# A nanobody against a type I restriction enzyme R protein N-terminal domain

The nanobody covered an exposed strand and adjoining helices, a surface of hydrophobic side chains interspersed with charged ones. Its target was a Type I restriction enzyme R protein N-terminal domain-containing protein from Thermodesulfobacteriales, possibly represented here by a single domain.

Target sequence: MELREFFLARGFPEDTLKEPPEVLLNLGLSPQRVRAAFVVVSEGRPLMVADYAPGAVRSRLRALLAYARLAFPRTPPPLVLQTNGREFVLAEVTSGKEIAFGGPEVLPSFEELKARPSPPPVERRRIPVEERVLFIHSTGG

Starting nanobody: DVQLVESGGGLVQPGGSLRLSCAASESILSRYSMAWYRQGPGEQRELVAVIYLSGDIDYADSVKGRFTISRDNAKNMVYLLMSNLRPEDTAVYYCNRYFFSPWGQGTQVTVSS

Predicted structure:
Amino acid sequence: MELREFFLARGFPEDTLKEPPEVLLNLGLSPQRVRAAFVVVSEGRPLMVADYAPGAVRSRLRALLAYARLAFPRTPPPLVLQTNGREFVLAEVTSGKEIAFGGPEVLPSFEELKARPSPPPVERRRIPVEERVLFIHSTGG
Amino acid sequence: DVQLVESGGGLVQPGGSLRLSCAASESILSRYSMAWYRQGPGEQRELVAVIYLSGDIDYADSVKGRFTISRDNAKNMVYLLMSNLRPEDTAVYYCNRYFFSPWGQGTQVTVSS
């Protein structure tokens, strides 16, 4: 599944579908570079980080939340979307909680997403926790 | 295609209780977190309570300890039990899939002596 084409077909403006930033993990050895599949940005505001990976969507959700928090610490997106092409899970970045699970219908419309208030900045003390979570999922296991 | 119908509103005296109900047209509660919102006269719609897919619950500070959200997935019903009602609780109350359209017409709650 091409996530970009999926979002376009669901009416997302092409100019909102951006390349995700790399998150650099510095845990004392060598840098690890992590990125998601893409990000939705409107008027400079991140609205969603989305990723595709085979396998169980829920097992990858915590890593995607960590990525979103680290990639946009001052202006986190309100939501993340994880999918394997058949299953879709939507989670709220502030709470880390799942808010929808199912098929493609789980993706909110662009207007619904845009109407959600931006979360507050990520607290500085949480950054090391999010780095460790993302590091664990980015290293060979 | 999903419809949500709120009911159970009415006129009640301060300190009184009401139980609001929300009927979903489809079997959807196992797939969505559900929430109650309210909108007072001239105000923006505000979140009152959310019940997450996990079963975790959050309340707005203004209603904590007085309101209880619950759901019955088998009956496709969401509830809001409101106790110790105050005049500032006067609003149209809406049930919604947390973060999604469409909205129902809501049910009016009026708290007045």

All structures and effects came from comparing computed models, not from measurements. Numbering runs sequentially along each chain rather than following an antibody scheme.

The binder's CDR1 and CDR2 loops lay along the target strand from Lys97 to Phe101, while CDR3 reached toward target Glu112 and Arg116. Each variant was compared with the baseline, the best design up to that point.

## CDR3 and the surface around Glu112

The first substitution was Phe99 to Tyr, at a CDR3 ring that packed against target Leu79, Ile99, Leu113 and Arg116. This variant outperformed the starting design in silico and became the baseline. The tyrosine lay against target Arg116 and Pro117, and binder Tyr98 lost a hydrogen bond to Arg116. A hydroxyl may suit these more polar surroundings, but the contacts did not clearly explain the gain.

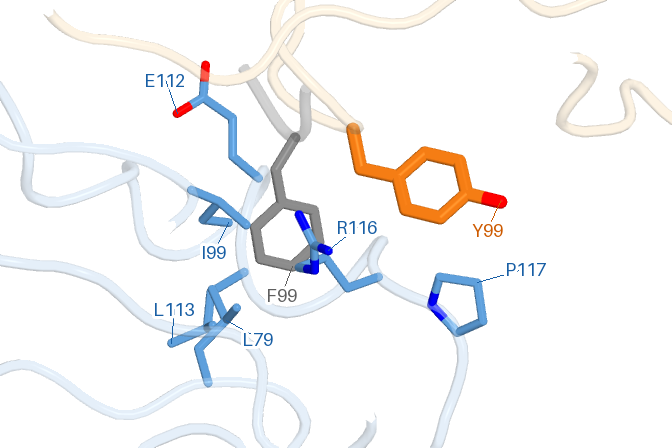
Phe99 to Tyr, with the old side chain gray, the new one orange, and target residues including Ile99, Arg116 and Pro117 blue. Here and below, any dashes link polar atoms that lie close in one sampled model; the text follows the consensus of the predictions, so the two can differ.

Next came Ser101 to Gly, at a binder residue that by then only grazed target Glu112. The substitution was expected to help, and it was carried forward. Glycine made just as little contact, but binder Arg97 gained a salt bridge to Glu112, Ser33 gained a hydrogen bond to the target's Ile99 backbone, and Tyr99 moved from target Arg116 to Leu90. Glycine's backbone freedom probably let the loop resettle.

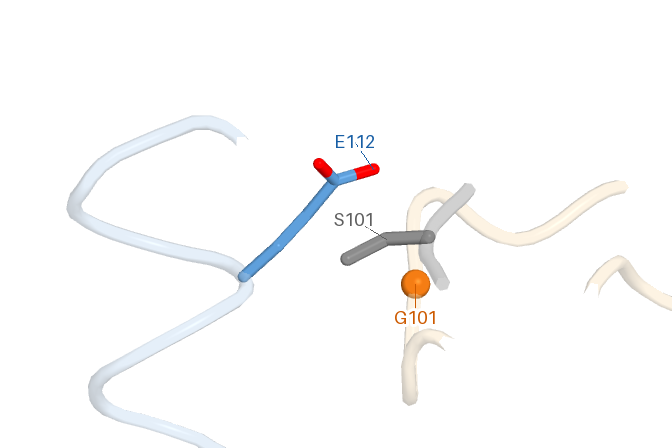
Ser101 to Gly, shown with target Glu112.

Binder Pro102, which packed on target Glu112, was changed to Ala. The variant underperformed badly in silico. Alanine scarcely reached Glu112, and the salt bridge from binder Arg97 disappeared. Proline's rigid ring may have held the loop in place beside the flexible glycine.

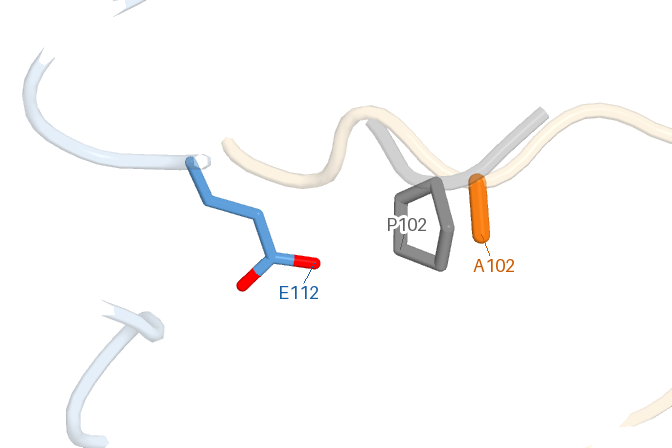
Pro102 to Ala, shown with target Glu112.

## The exposed strand and the neighboring CDR3 rings

Ser33 to Asn altered a CDR1 residue that packed on target Ile99, paired with it backbone to backbone, and also hydrogen-bonded to the main chain of Glu98 and Ile99. This was expected to hurt severely. The model could not place the binder reliably, so new contacts were unknown. The longer amide may not have fitted so close to the strand.

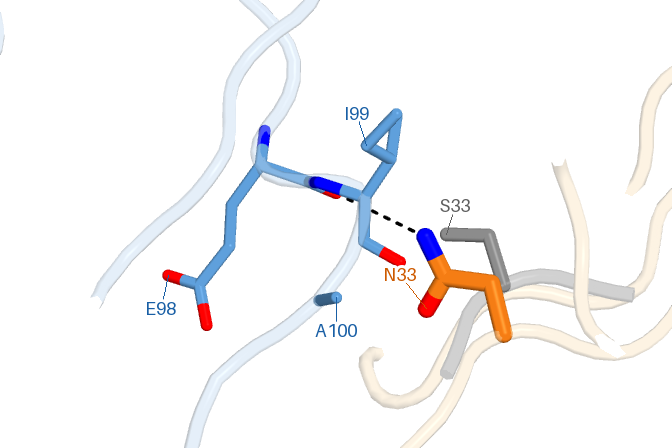
Ser33 to Asn, shown with target Glu98, Ile99 and Ala100.

Binder Tyr98 hydrogen-bonded to target Glu92, packed on Glu92, Ile99 and Arg116, and bonded to Arg116 through its backbone. Changing it to His gave a variant that underperformed in silico. Histidine kept both hydrogen bonds but packed only on Ile99, suggesting that the smaller ring filled the site less well.

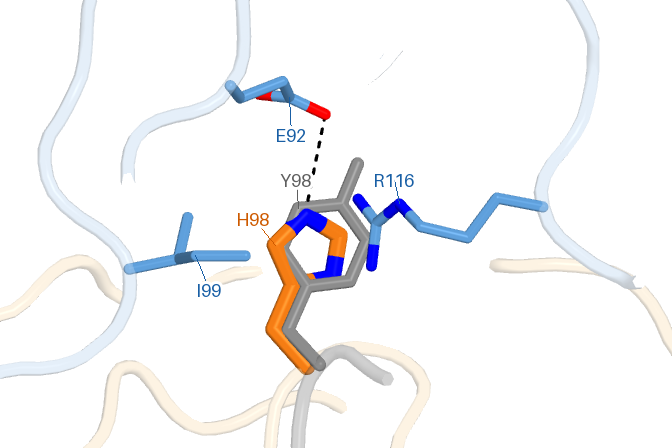
Tyr98 to His, shown with target Glu92, Ile99 and Arg116.

Tyr99 to Phe restored the original residue, now alongside Gly101. In the baseline, this tyrosine packed on target Leu90, Ala100, Pro108 and Glu112 and hydrogen-bonded to the Val106 backbone. The reversal was expected to hurt. Phenylalanine shifted to target Pro78, Leu79, Ile99 and Arg116, while binder Phe100 took over the Leu90 patch and Arg97 lost its salt bridge. The hydroxyl seemed to anchor the baseline's loop arrangement.

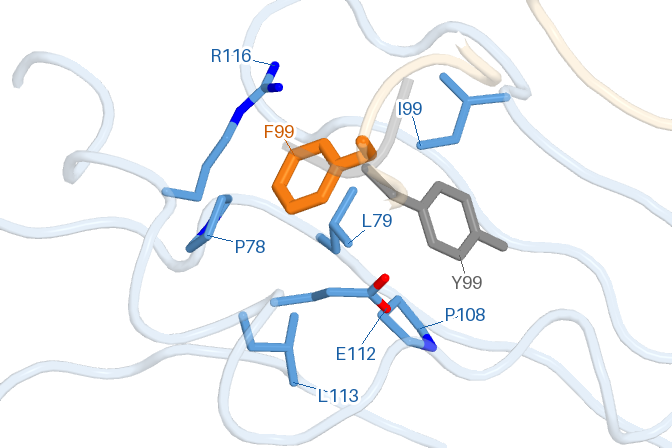
Tyr99 to Phe, shown with target residues including Leu79, Ile99, Pro108, Glu112 and Arg116.

In CDR2, Tyr52 to Trp replaced a ring that packed on target Lys97 and Ile99 and hydrogen-bonded to Glu92. The baseline outperformed this variant in silico. Tryptophan retained the packing but lost the hydrogen bond, probably because its ring nitrogen could not stand in for the hydroxyl.

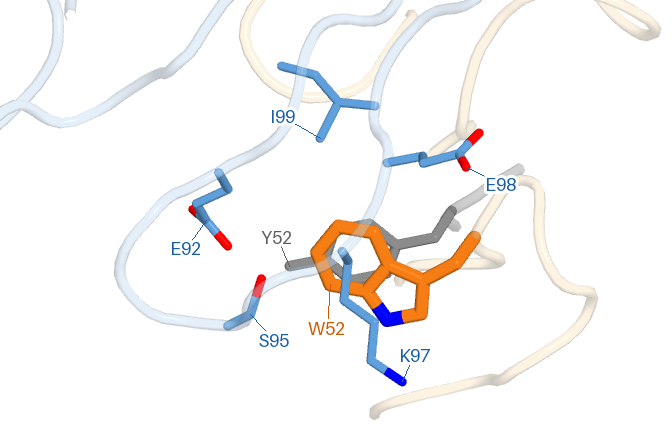
Tyr52 to Trp, shown with target residues including Glu92, Lys97 and Ile99.

Arg31 in CDR1 formed a salt bridge with target Glu105 and a backbone hydrogen bond with Phe101. Its substitution by Phe was expected to hurt. The backbone bond survived, but the salt bridge vanished, as did the one from binder Arg97. A nonpolar ring was likely a poor neighbor for the glutamate.

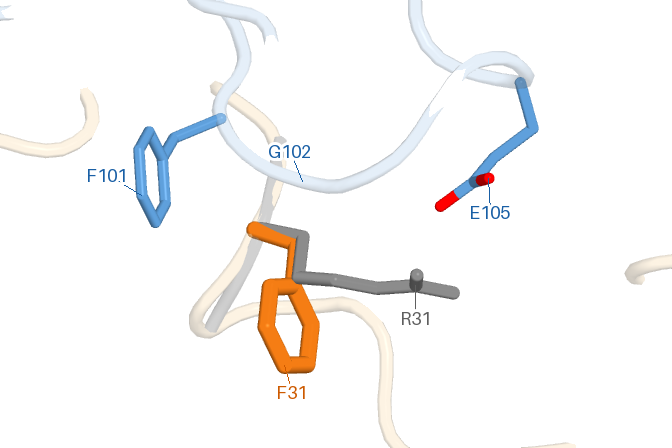
Arg31 to Phe, shown with target Phe101, Gly102 and Glu105.

Tyr52 to Arg revisited the binder ring that touched target Glu92, Lys97 and Ile99. In silico, this variant underperformed by a wide margin. Arginine formed a salt bridge with Glu92 and still packed on Lys97, but left Ile99. The charge pair apparently could not replace the aromatic cover, and the nearby lysine may have repelled it.

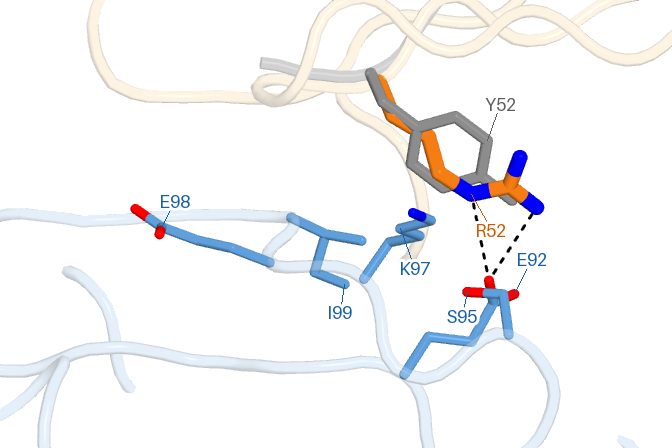
Tyr52 to Arg, shown with target residues including Glu92, Lys97 and Ile99.

Binder Phe100, resting on target Arg116 and Pro117, was changed to Pro. The substitution was expected to hurt greatly. Proline only brushed target Glu112, and binder Tyr98 lost its backbone bond to Arg116. Removing the large ring and constraining the backbone could both have contributed.

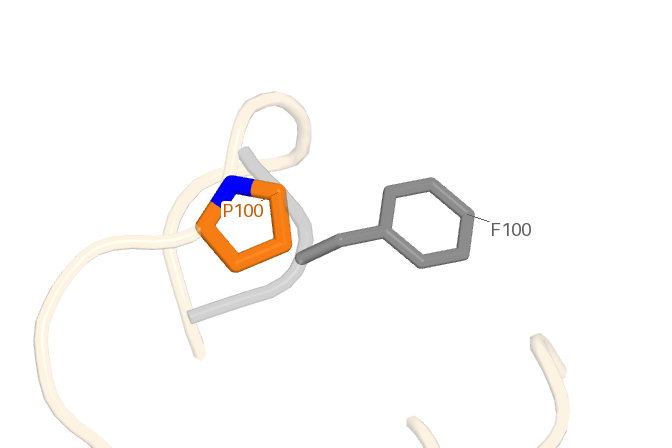
Phe100 to Pro, with the old binder laid onto the new pose and no target residue close enough to be drawn.

## The target's Glu92 and Glu98 to Ala100

Ser33 to Val put a branched, nonpolar side chain where the binder's serine bonded to the backbone of target Glu98 and Ile99. It underperformed sharply in silico, and no trustworthy pose emerged. Valine is fairly small, but its extra bulk and missing hydroxyl may both have mattered.

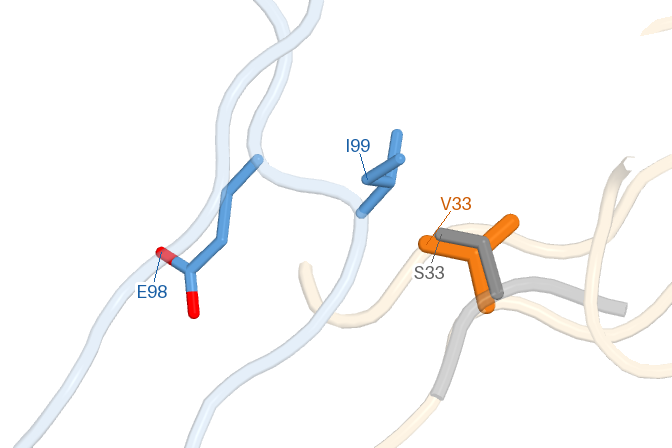
Ser33 to Val, shown with target Glu98 and Ile99.

Tyr98 to Asn removed the binder ring lying against target Glu92, Ile99 and Arg116. This variant was expected to hurt considerably. Asparagine hydrogen-bonded to both Glu92 and Arg116 but packed on none of the three. As with histidine, polar bonds seemed insufficient without the full ring.

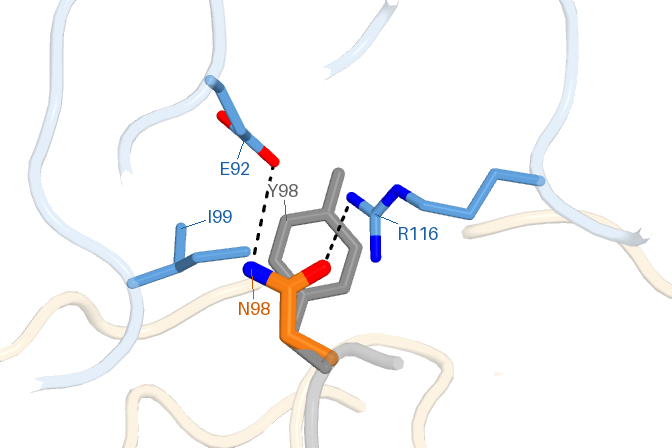
Tyr98 to Asn, shown with target Glu92, Ile99 and Arg116.

Binder Ser33, tucked against target Glu98 and Ile99, was then changed to Tyr. The baseline far outperformed this variant in silico. Again the binding pose was too uncertain to interpret. All three replacements were larger than serine, which pointed to limited room beside the strand.

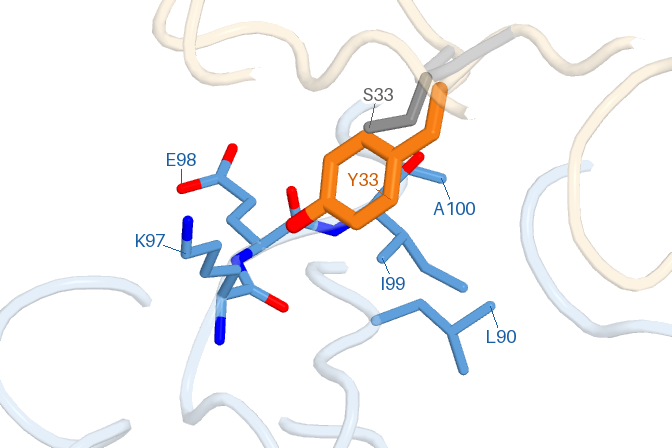
Ser33 to Tyr, with the variant laid onto the earlier design's pose near target residues including Glu98, Ile99 and Ala100.

Tyr98 to Phe removed only the hydroxyl from the binder residue that bonded to target Glu92 and packed on Glu92, Ile99 and Arg116. The substitution was expected to hurt substantially. The ring stayed on Glu92 and Ile99 but lost the Glu92 hydrogen bond and the Arg116 packing. Together with His and Asn, this suggested that the position needed both ring and donor.

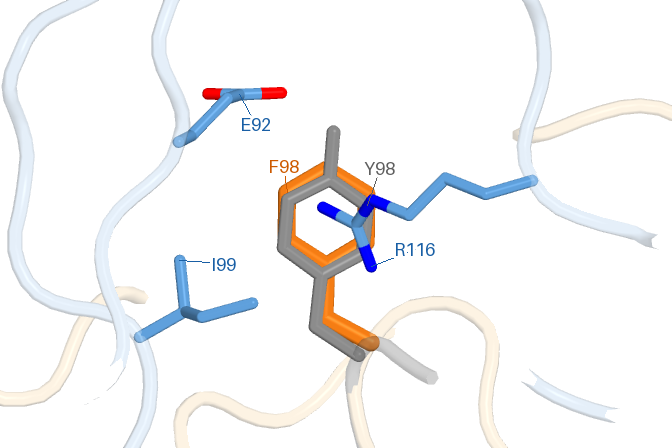
Tyr98 to Phe, shown with target Glu92, Ile99 and Arg116.

Leu53 to Asn changed a CDR2 side chain that packed along target Glu98, Ile99 and Ala100. The variant underperformed heavily in silico. Asparagine gained a hydrogen bond to Glu98 but gave up that packing, and binder Asp56 stopped packing on target Lys97. Nonpolar cover of the strand was probably worth more than the new bond.

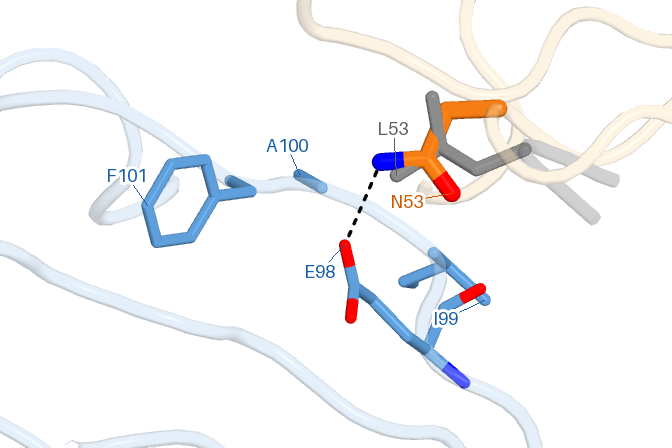
Leu53 to Asn, shown with target Glu98, Ile99, Ala100 and Phe101.

## The interface as a whole

The best design carried Phe99 to Tyr and Ser101 to Gly. It far outperformed the starting nanobody in silico, with a confidently predicted interface.

Final nanobody: DVQLVESGGGLVQPGGSLRLSCAASESILSRYSMAWYRQGPGEQRELVAVIYLSGDIDYADSVKGRFTISRDNAKNMVYLLMSNLRPEDTAVYYCNRYYFGPWGQGTQVTVSS

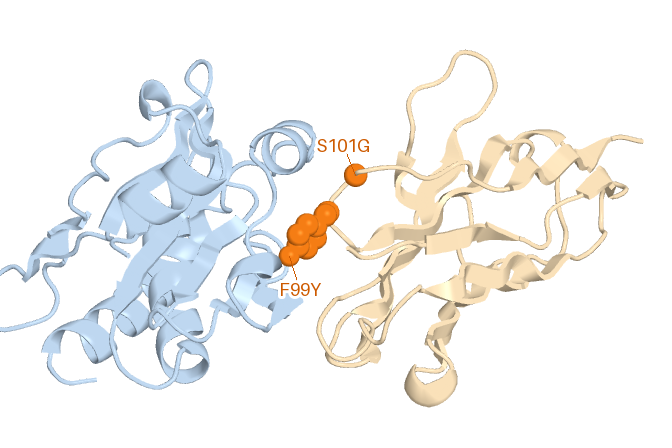
The final complex, with the target pale blue, the binder pale orange, and side chains that differ from the start as orange spheres.

Along the target strand, the predictions favored a small serine at binder position 33 to bond with the backbone and a hydrophobic leucine at 53 to cover it. Tyrosines at 52 and 98 each combined packing on target Ile99 with a hydrogen bond to Glu92. Binder Arg31 paired with target Glu105, and the untested Asp56 and Arg97 paired with target Lys97 and Glu112.

In CDR3, the models preferred Tyr99 for the target's Leu90 patch and Val106 backbone, Phe100 against target Arg116 and Pro117, and a flexible Gly101 followed by a rigid Pro102. They disfavored enlarging position 33, removing the charge at 31, stripping the interface tyrosines of their hydroxyls, putting proline at 100, and trading ring or leucine packing for polar contacts alone.